Side-chain substitutions in a nanobody against a PqqD family protein

The target is a PqqD family protein with this sequence: MVSDPATIYPIRSEHVTWKALDGESVLLHLETGVYFSLNETGTAAWELFDGATPLAAVGEAICARFNVSAEQVRQDLFELTQTLQEEGLVEIHEDPATPPGTDRS

The starting binder is a 118-residue nanobody (VHH): EVQLVESGGGLVQPGRSLTLSCAASGFDFSSYMMGWYRQAPGKQRELVAAIIDEWTLYADSVKGRFTISRDNAKNSIYLQMNSLRPEDTALYYCARWSSGYGADPDVWGQGTQVTVSS

The predicted pose of the binder on its target:
């Protein structure tokens, strides 16, 4: 692993519209027009990409919910976030998102 | 050859409604995501709405006012635009997405002008 998943905080782009049905989802980038579909595990991960949950914690939540090995989930989530970042659907921050009500210009 | 032809644009007063149509030809229509973009003077082209199968997706600025629909028998999509506002003034384009993973728009119509003005 090149990056530490405990220090990576994925956040859904504000430029994405999306819809979840029956645990699956379609994502559409409003500016580039690129779209993706996500299965149940990908959708569950996507919904946790709030900028405040490190990728490691997302992986733990997926393991708890879907009874899959921690190592496979970690690998799959890293690849998913890379792909989504490359297409502009998520941003990757190395610090948690700024808490609400805090503003530093 | 692949073609998309828009119609239904025009000049309307704020608060009124308009329906745009896009007729498609030259490809297996039902298999593709289709949608509407718009471009106002001096602005970048922006997505308005898209449809694939029963999935409909909208830009936040038009949610609740615009409805995309598809009729596979007529190889057509439609955009019902209600409660029109001056900021909806734009050239509206029909688009088809490419197929495959990470698909993006690859075919465009010529556009139909919508002008919302009192």
């Amino acid at each position: 692993m090149v990056s530490d998943p405990a220090t990576i905080y994925p956040i859904r782009s504000e430029h994405v519209t999306w819809k979840a049905l029956d645990g699956e989802s379609v994502l559409l980038h409003l500016e580039t027009g690129v779209y993706f579909s996500l299965n149940e595990t990908g959708t569950a991960a996507w919904e946790l990409f709030d900028g405040a949950t490190p990728l490691a914690a997302v992986g733990e939540a997926i393991c708890a919910r879907f009874n899959v090995s921690a190592e496979q989930v970690r690998q799959d989530l890293f690849e998913l976030t890379q792909t989504l970042q490359e297409e502009g659907l998520v941003e990757i921050h190395e610090d948690p998102a700024t808490p609400p009500g805090t503003d530093r210009s | 050859e692949v073609q998309l032809v828009e119609s239904g644009g025009g000049l309307v007063q704020p608060g009124r409604s308009l329906t745009l149509s896009c007729a498609a030809s030259g490809f297996d229509f039902s298999s593709y995501m289709m949608g509407w973009y718009r471009q106002a003077p001096g602005k970048q082209r922006e997505l308005v709405a898209a449809i694939i199968d029963e999935w409909t997706l909208y830009a936040d600025s038009v949610k609740g006012r615009f409805t995309i629909s598809r009729d596979n028998a007529k190889n057509s999509i439609y955009l019902q635009m209600n409660s029109l506002r001056p900021e909806d003034t734009a050239l509206y384009y029909c688009a088809r997405w490419s197929s495959g993973y990470g698909a993006d728009p690859d075919v465009w119509g010529q556009g139909t002008q919508v002008t919302v003005s009192s």

Numbering runs sequentially along each chain and follows no antibody scheme. The site is mostly made of target strands, Thr17 to Lys19, Val26 to His29 and Gly33 to Ser37, with Leu30 in a loop and Glu87 on a helix. The nanobody's CDR2 covers the first two stretches with Trp55 and Leu57, its CDR3 meets the third with Trp97, Ala103, Asp104 and Pro105, and its Met33 and Ile52 lean on target Tyr35. All structures and binding outcomes here are computed, not measured. Each trial modifies the best design so far, called the template, and is compared with it.

Trial 1 is G102L in CDR3, and the variant should bind the target about as well as the template. Gly102 only grazes target Val34 and Tyr35, whereas leucine reaches target Phe36 and Glu87. The extra contact brings no clear predicted benefit, so the template keeps its glycine.

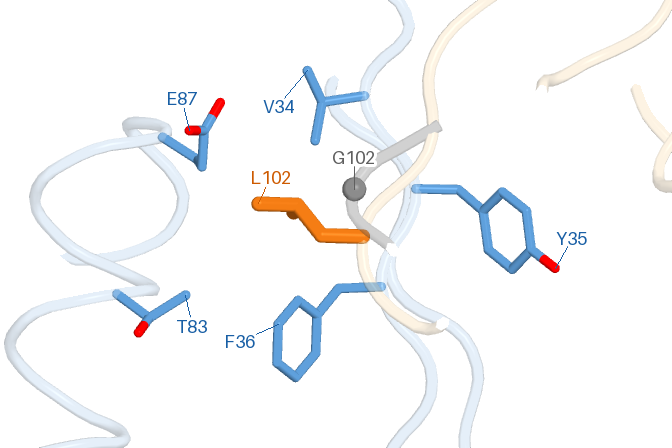
G102L is shown with the old residue in gray, the new one in orange, and target Val34, Tyr35, Phe36, Thr83 and Glu87 in blue. Here and below, any dashes link polar atoms that lie close in one sampled model; a bond that most other predictions lack is treated as absent in the text.

Trial 2 is M33I in CDR1, and what it does to predicted binding is weaken it. Met33 rests against target Tyr35, while the isoleucine variant cannot be placed reliably. A flexible, unbranched chain may fit beside that ring in a way that a shorter, branched one cannot. Met33 stays.

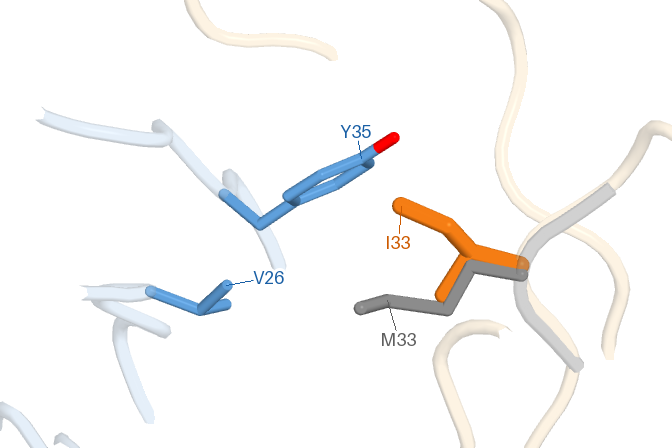
M33I is shown near target Val26 and Tyr35, with the variant superimposed on the template's pose.

Trial 3 is D104R in CDR3. Computationally, this binder compares very favorably with the template. Aspartate and arginine both lie against target Val34, but arginine also forms a salt bridge with target Glu87. Replacing a negative charge near that glutamate with a long, positive side chain probably explains the gain. It comes despite two lost packing contacts, binder Leu47 with target Leu30 and binder Trp97 with target Gly33. D104R joins the template.

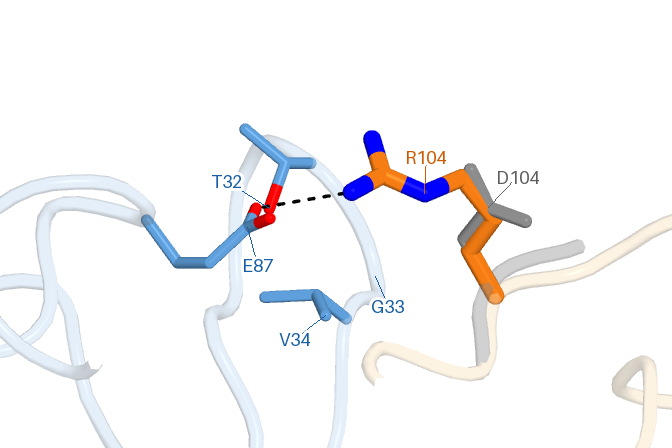
D104R is shown with target Thr32, Gly33, Val34 and Glu87.

Trial 4 is W55L in CDR2, and per the model, binding moves downward from the template. Trp55 spreads over target Lys19, Leu21, Glu24, Ser25 and Val26 and hydrogen bonds to the Lys19 backbone. Leucine loses that bond along with the contacts to Glu24 and Ser25. A new backbone hydrogen bond from binder Thr56 to target Lys19 apparently does not make up for the missing indole, and Trp55 stays.

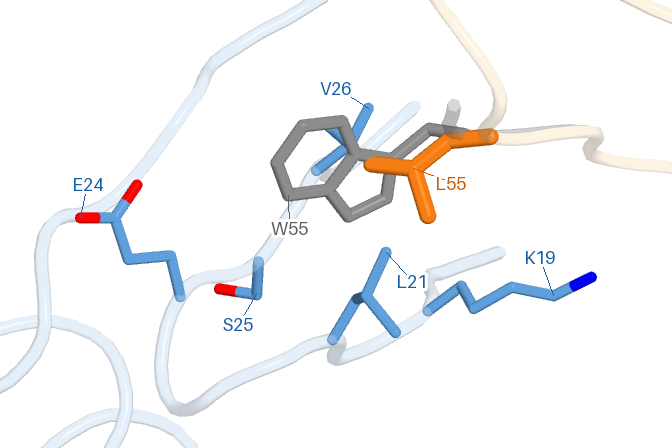
W55L is shown with target Lys19, Leu21, Glu24, Ser25 and Val26.

Trial 5 is A50L in CDR2, a variant that should bind far less tightly than the template. Ala50 just brushes target Leu28, which might look like room to fill, yet leucine yields no dependable complex. The space is probably too tight for a larger side chain, so alanine remains.

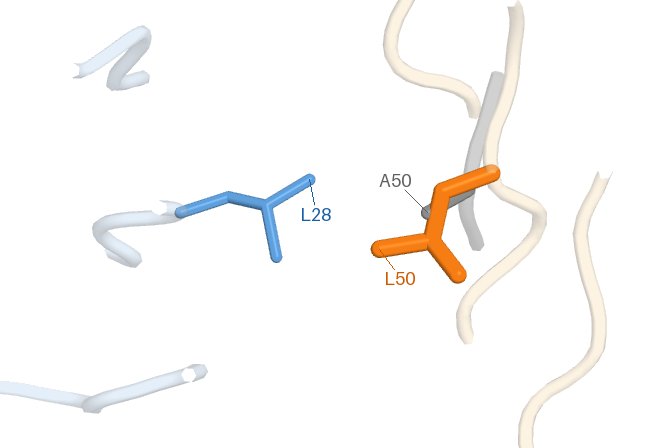
A50L is shown beside target Leu28.

Trial 6 is A103I in CDR3, and its predicted effect is to weaken binding greatly. Ala103 sits against target Tyr35, and their backbones share a hydrogen bond. With isoleucine, the binding mode is uncertain. Backbone pairing needs a close approach, which a bulky, branched side chain may obstruct. The template is unchanged.

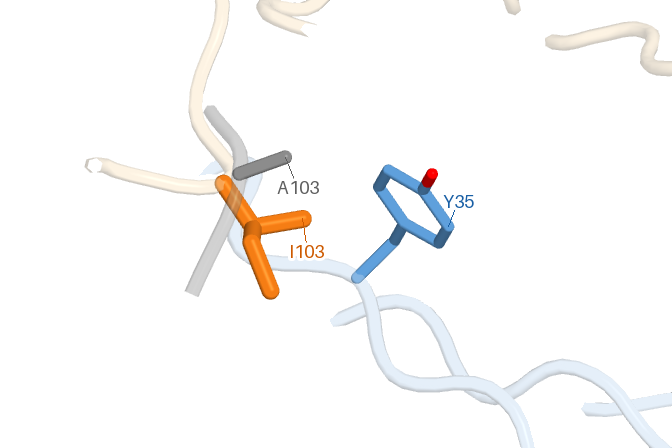
A103I is shown beside target Tyr35.

Trial 7 is W97M in CDR3. Computationally, the variant binds much less favorably than the template. Trp97 contacts target Leu28 and Tyr35 and hydrogen bonds to the backbone of target Gly33, while the methionine variant has no trustworthy placement. Methionine is hydrophobic but lacks both the broad ring and its NH donor, and either could matter. Trp97 stays.

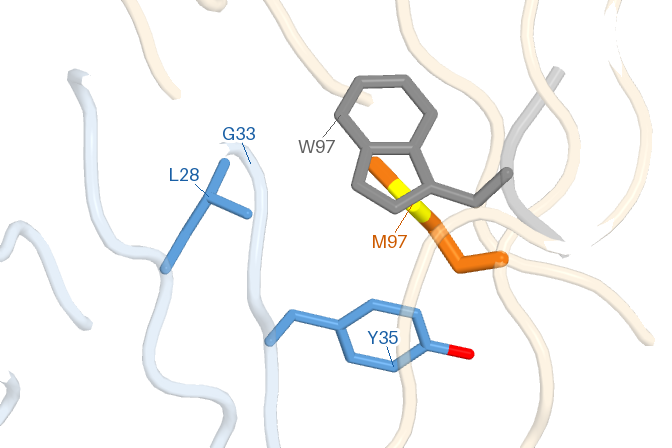
W97M is shown with target Leu28, Gly33 and Tyr35.

Trial 8 is W97F, and per the model, binding falls far below the template's. No reliable complex emerges. Phenylalanine is aromatic, but it is smaller than tryptophan and its ring cannot donate the hydrogen bond to target Gly33. Aromatic character alone seems insufficient, and the substitution is dropped.

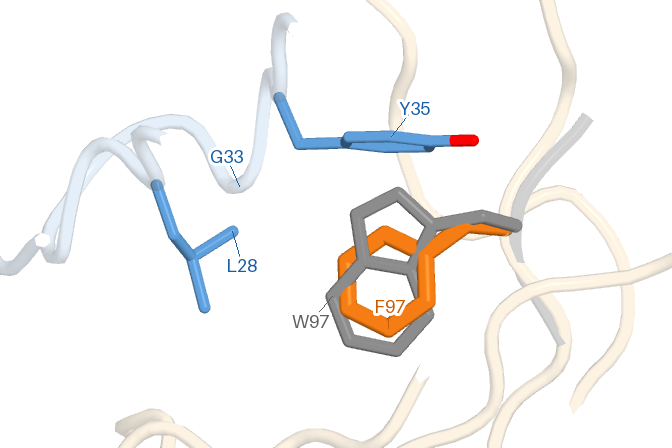
W97F is shown near target Leu28, Gly33 and Tyr35, with the variant superimposed on the template's pose.

Trial 9 is M33Y, and this variant should bind far less tightly than the template. Methionine's contact with target Tyr35 gives way to a poorly defined complex. With isoleucine and tyrosine both disfavored, the position seems to suit a slim, adaptable chain, and it keeps methionine.

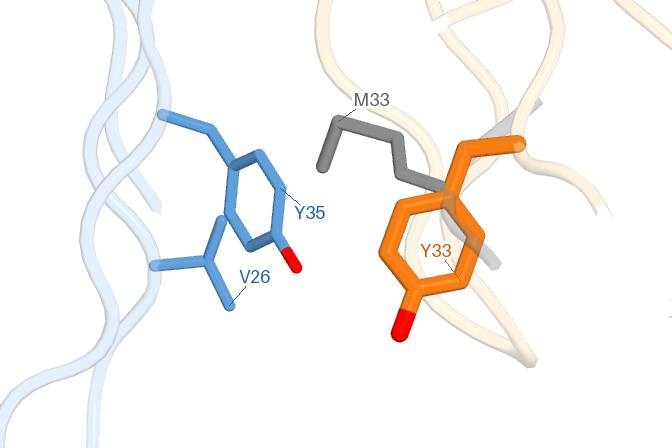
M33Y is shown with target Val26 and Tyr35.

Trial 10 is Y101I in CDR3, and what it does to predicted binding is leave it about as is. Tyr101 lies against target Phe36 and Thr83, whereas isoleucine only skims target Glu87. This suggests that the ring's contacts contribute little in this template. With no gain, Tyr101 is retained.

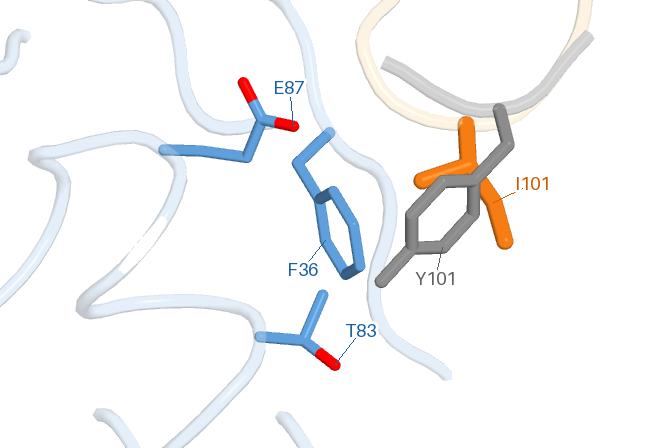
Y101I is shown with target Phe36, Thr83 and Glu87.

Trial 11 is G102L on the current template. Computationally, the variant binds more favorably than that template. Glycine makes only glancing contact with target Val34, Tyr35 and Phe36, while leucine settles against target Phe36 and Glu87. Binder Tyr101 gains a backbone-to-backbone hydrogen bond with target Ser37, binder Met33 reaches target Leu28, and binder Thr56 gains a backbone hydrogen bond to target Lys19. In exchange, binder Trp55 loses its hold on target Lys19, and binder Trp97 leaves target Tyr35.

The same substitution is neutral in trial 1, and the two templates differ only by D104R. One reading is that the salt bridge positions CDR3 so that the leucine's packing pays off. G102L is carried forward.

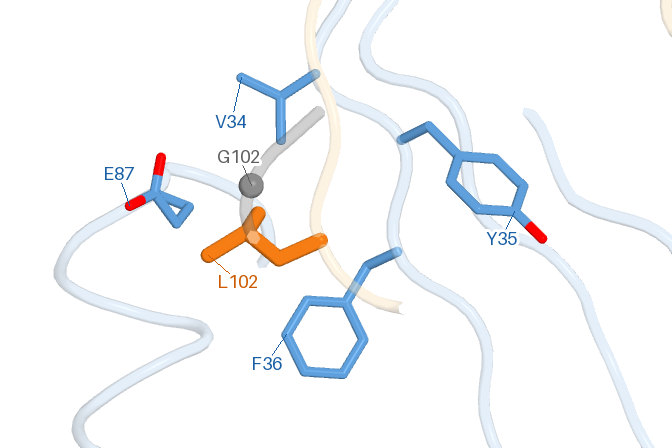
G102L is shown with target Val34, Tyr35, Phe36 and Glu87.

Trial 12 is T56Q in CDR2, and per the model, binding moves neither clearly up nor down. Both residues make a backbone hydrogen bond to target Lys19, which plausibly explains why the side chain makes little difference. The template keeps Thr56.

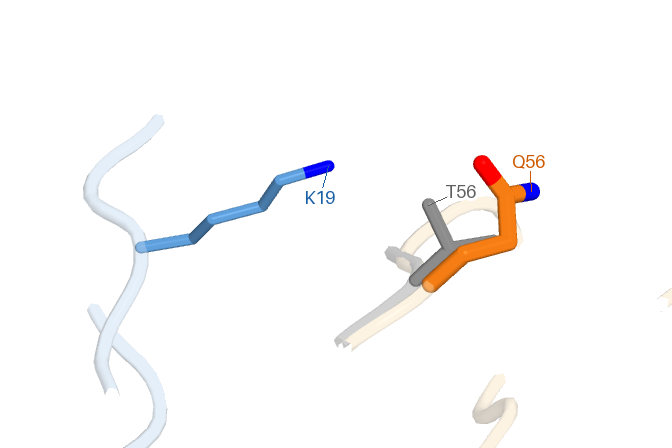
T56Q is shown beside target Lys19.

Trial 13 is W97S, a variant that should bind far less tightly than the template. Here Trp97 touches target Leu28 and hydrogen bonds to the backbone of target Gly33, while serine holds no consistent contact with the target. Its hydroxyl can donate a hydrogen bond, but probably sits too close to the main chain to stand in for the indole. Trp97 stays.

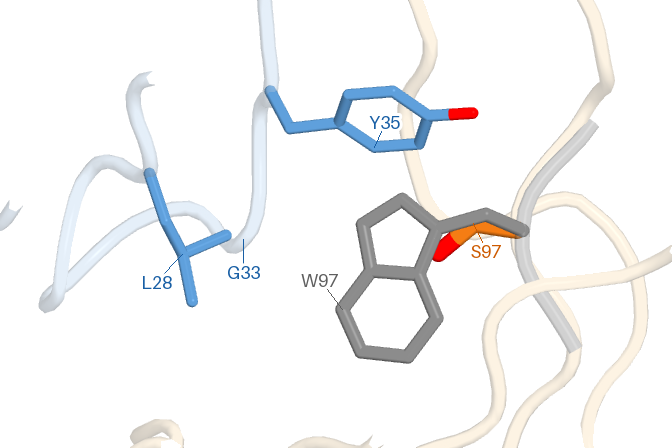
W97S is shown with target Leu28, Gly33 and Tyr35.

Trial 14 is W97F with Leu102 now present, and its predicted effect is to weaken binding sharply. The variant cannot be positioned with confidence. Since Trp97 no longer rests on target Tyr35 in this template, its value more likely lies in the bond to target Gly33, or in its size and shape. The template is unchanged.

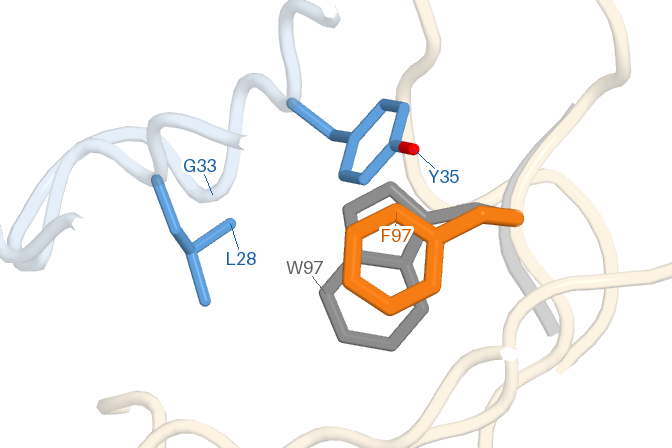
W97F is shown with target Leu28, Gly33 and Tyr35.

Trial 15 is L57S in CDR2. Computationally, this binder compares favorably with the template. Leu57 covers target Thr17, Trp18, Val26 and Leu28, whereas serine only grazes target Thr17, Leu28 and Leu30. Binder Trp55 meanwhile picks up target Thr17, Trp18 and Lys19 and gives up target Leu21 and Ser25, and binder Thr56 loses its bond to Lys19. The smaller residue may let the tryptophan settle onto surface that leucine had occupied. L57S is carried forward.

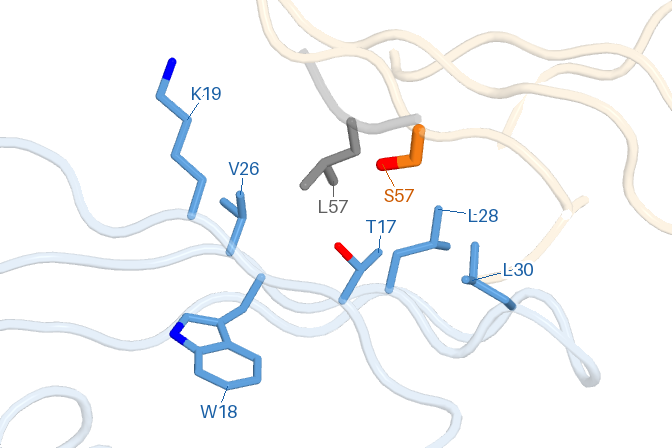
L57S is shown with target Thr17, Trp18, Lys19, Val26, Leu28 and Leu30.

Trial 16 is G100Q in CDR3, and per the model, binding moves downward. Both residues scarcely reach target Tyr35, so the local contacts do not explain the result, although binder Met33 does lose target Leu28. Glycine may allow a loop shape that glutamine disfavors, and it stays.

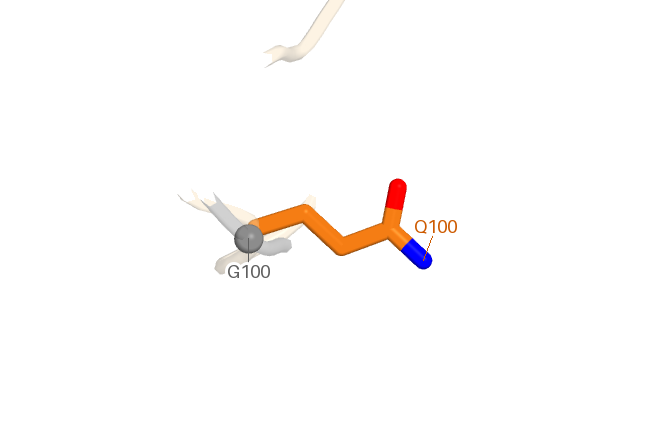
G100Q is shown with no target residue near enough to be drawn.

The best design overall carries D104R, G102L and L57S. It has a confidently modelled interface and is predicted to bind far better than the start. Its sequence is: EVQLVESGGGLVQPGRSLTLSCAASGFDFSSYMMGWYRQAPGKQRELVAAIIDEWTSYADSVKGRFTISRDNAKNSIYLQMNSLRPEDTALYYCARWSSGYLARPDVWGQGTQVTVSS

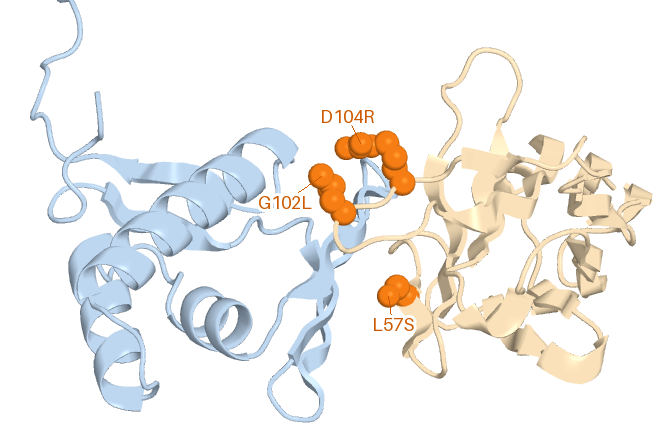
The final complex is shown with the target in pale blue, the binder in pale orange, and side chains that differ from the start as orange spheres.

Against this target, the predictions favor a binder that covers the hydrophobic strand surface and hydrogen bonds to its exposed backbone. In CDR3, that means tryptophan at 97 to bond with target Gly33, a small alanine at 103 to pair with target Tyr35, and the backbone of 101 against target Ser37. Arginine at 104 supplies a positive partner for target Glu87, and in its presence leucine at 102 is favored against target Phe36 and Glu87. Elsewhere, they favor flexible methionine at 33 on target Leu28 and Tyr35, and broad tryptophan at 55 with a small serine nearby at 57.

Binder positions 56 and 101 each tolerate the one alternative tried. The predictions argue against adding bulk at 50 or 103, putting isoleucine or tyrosine at 33, exchanging Gly100 for glutamine, or shrinking either interface tryptophan, especially Trp97.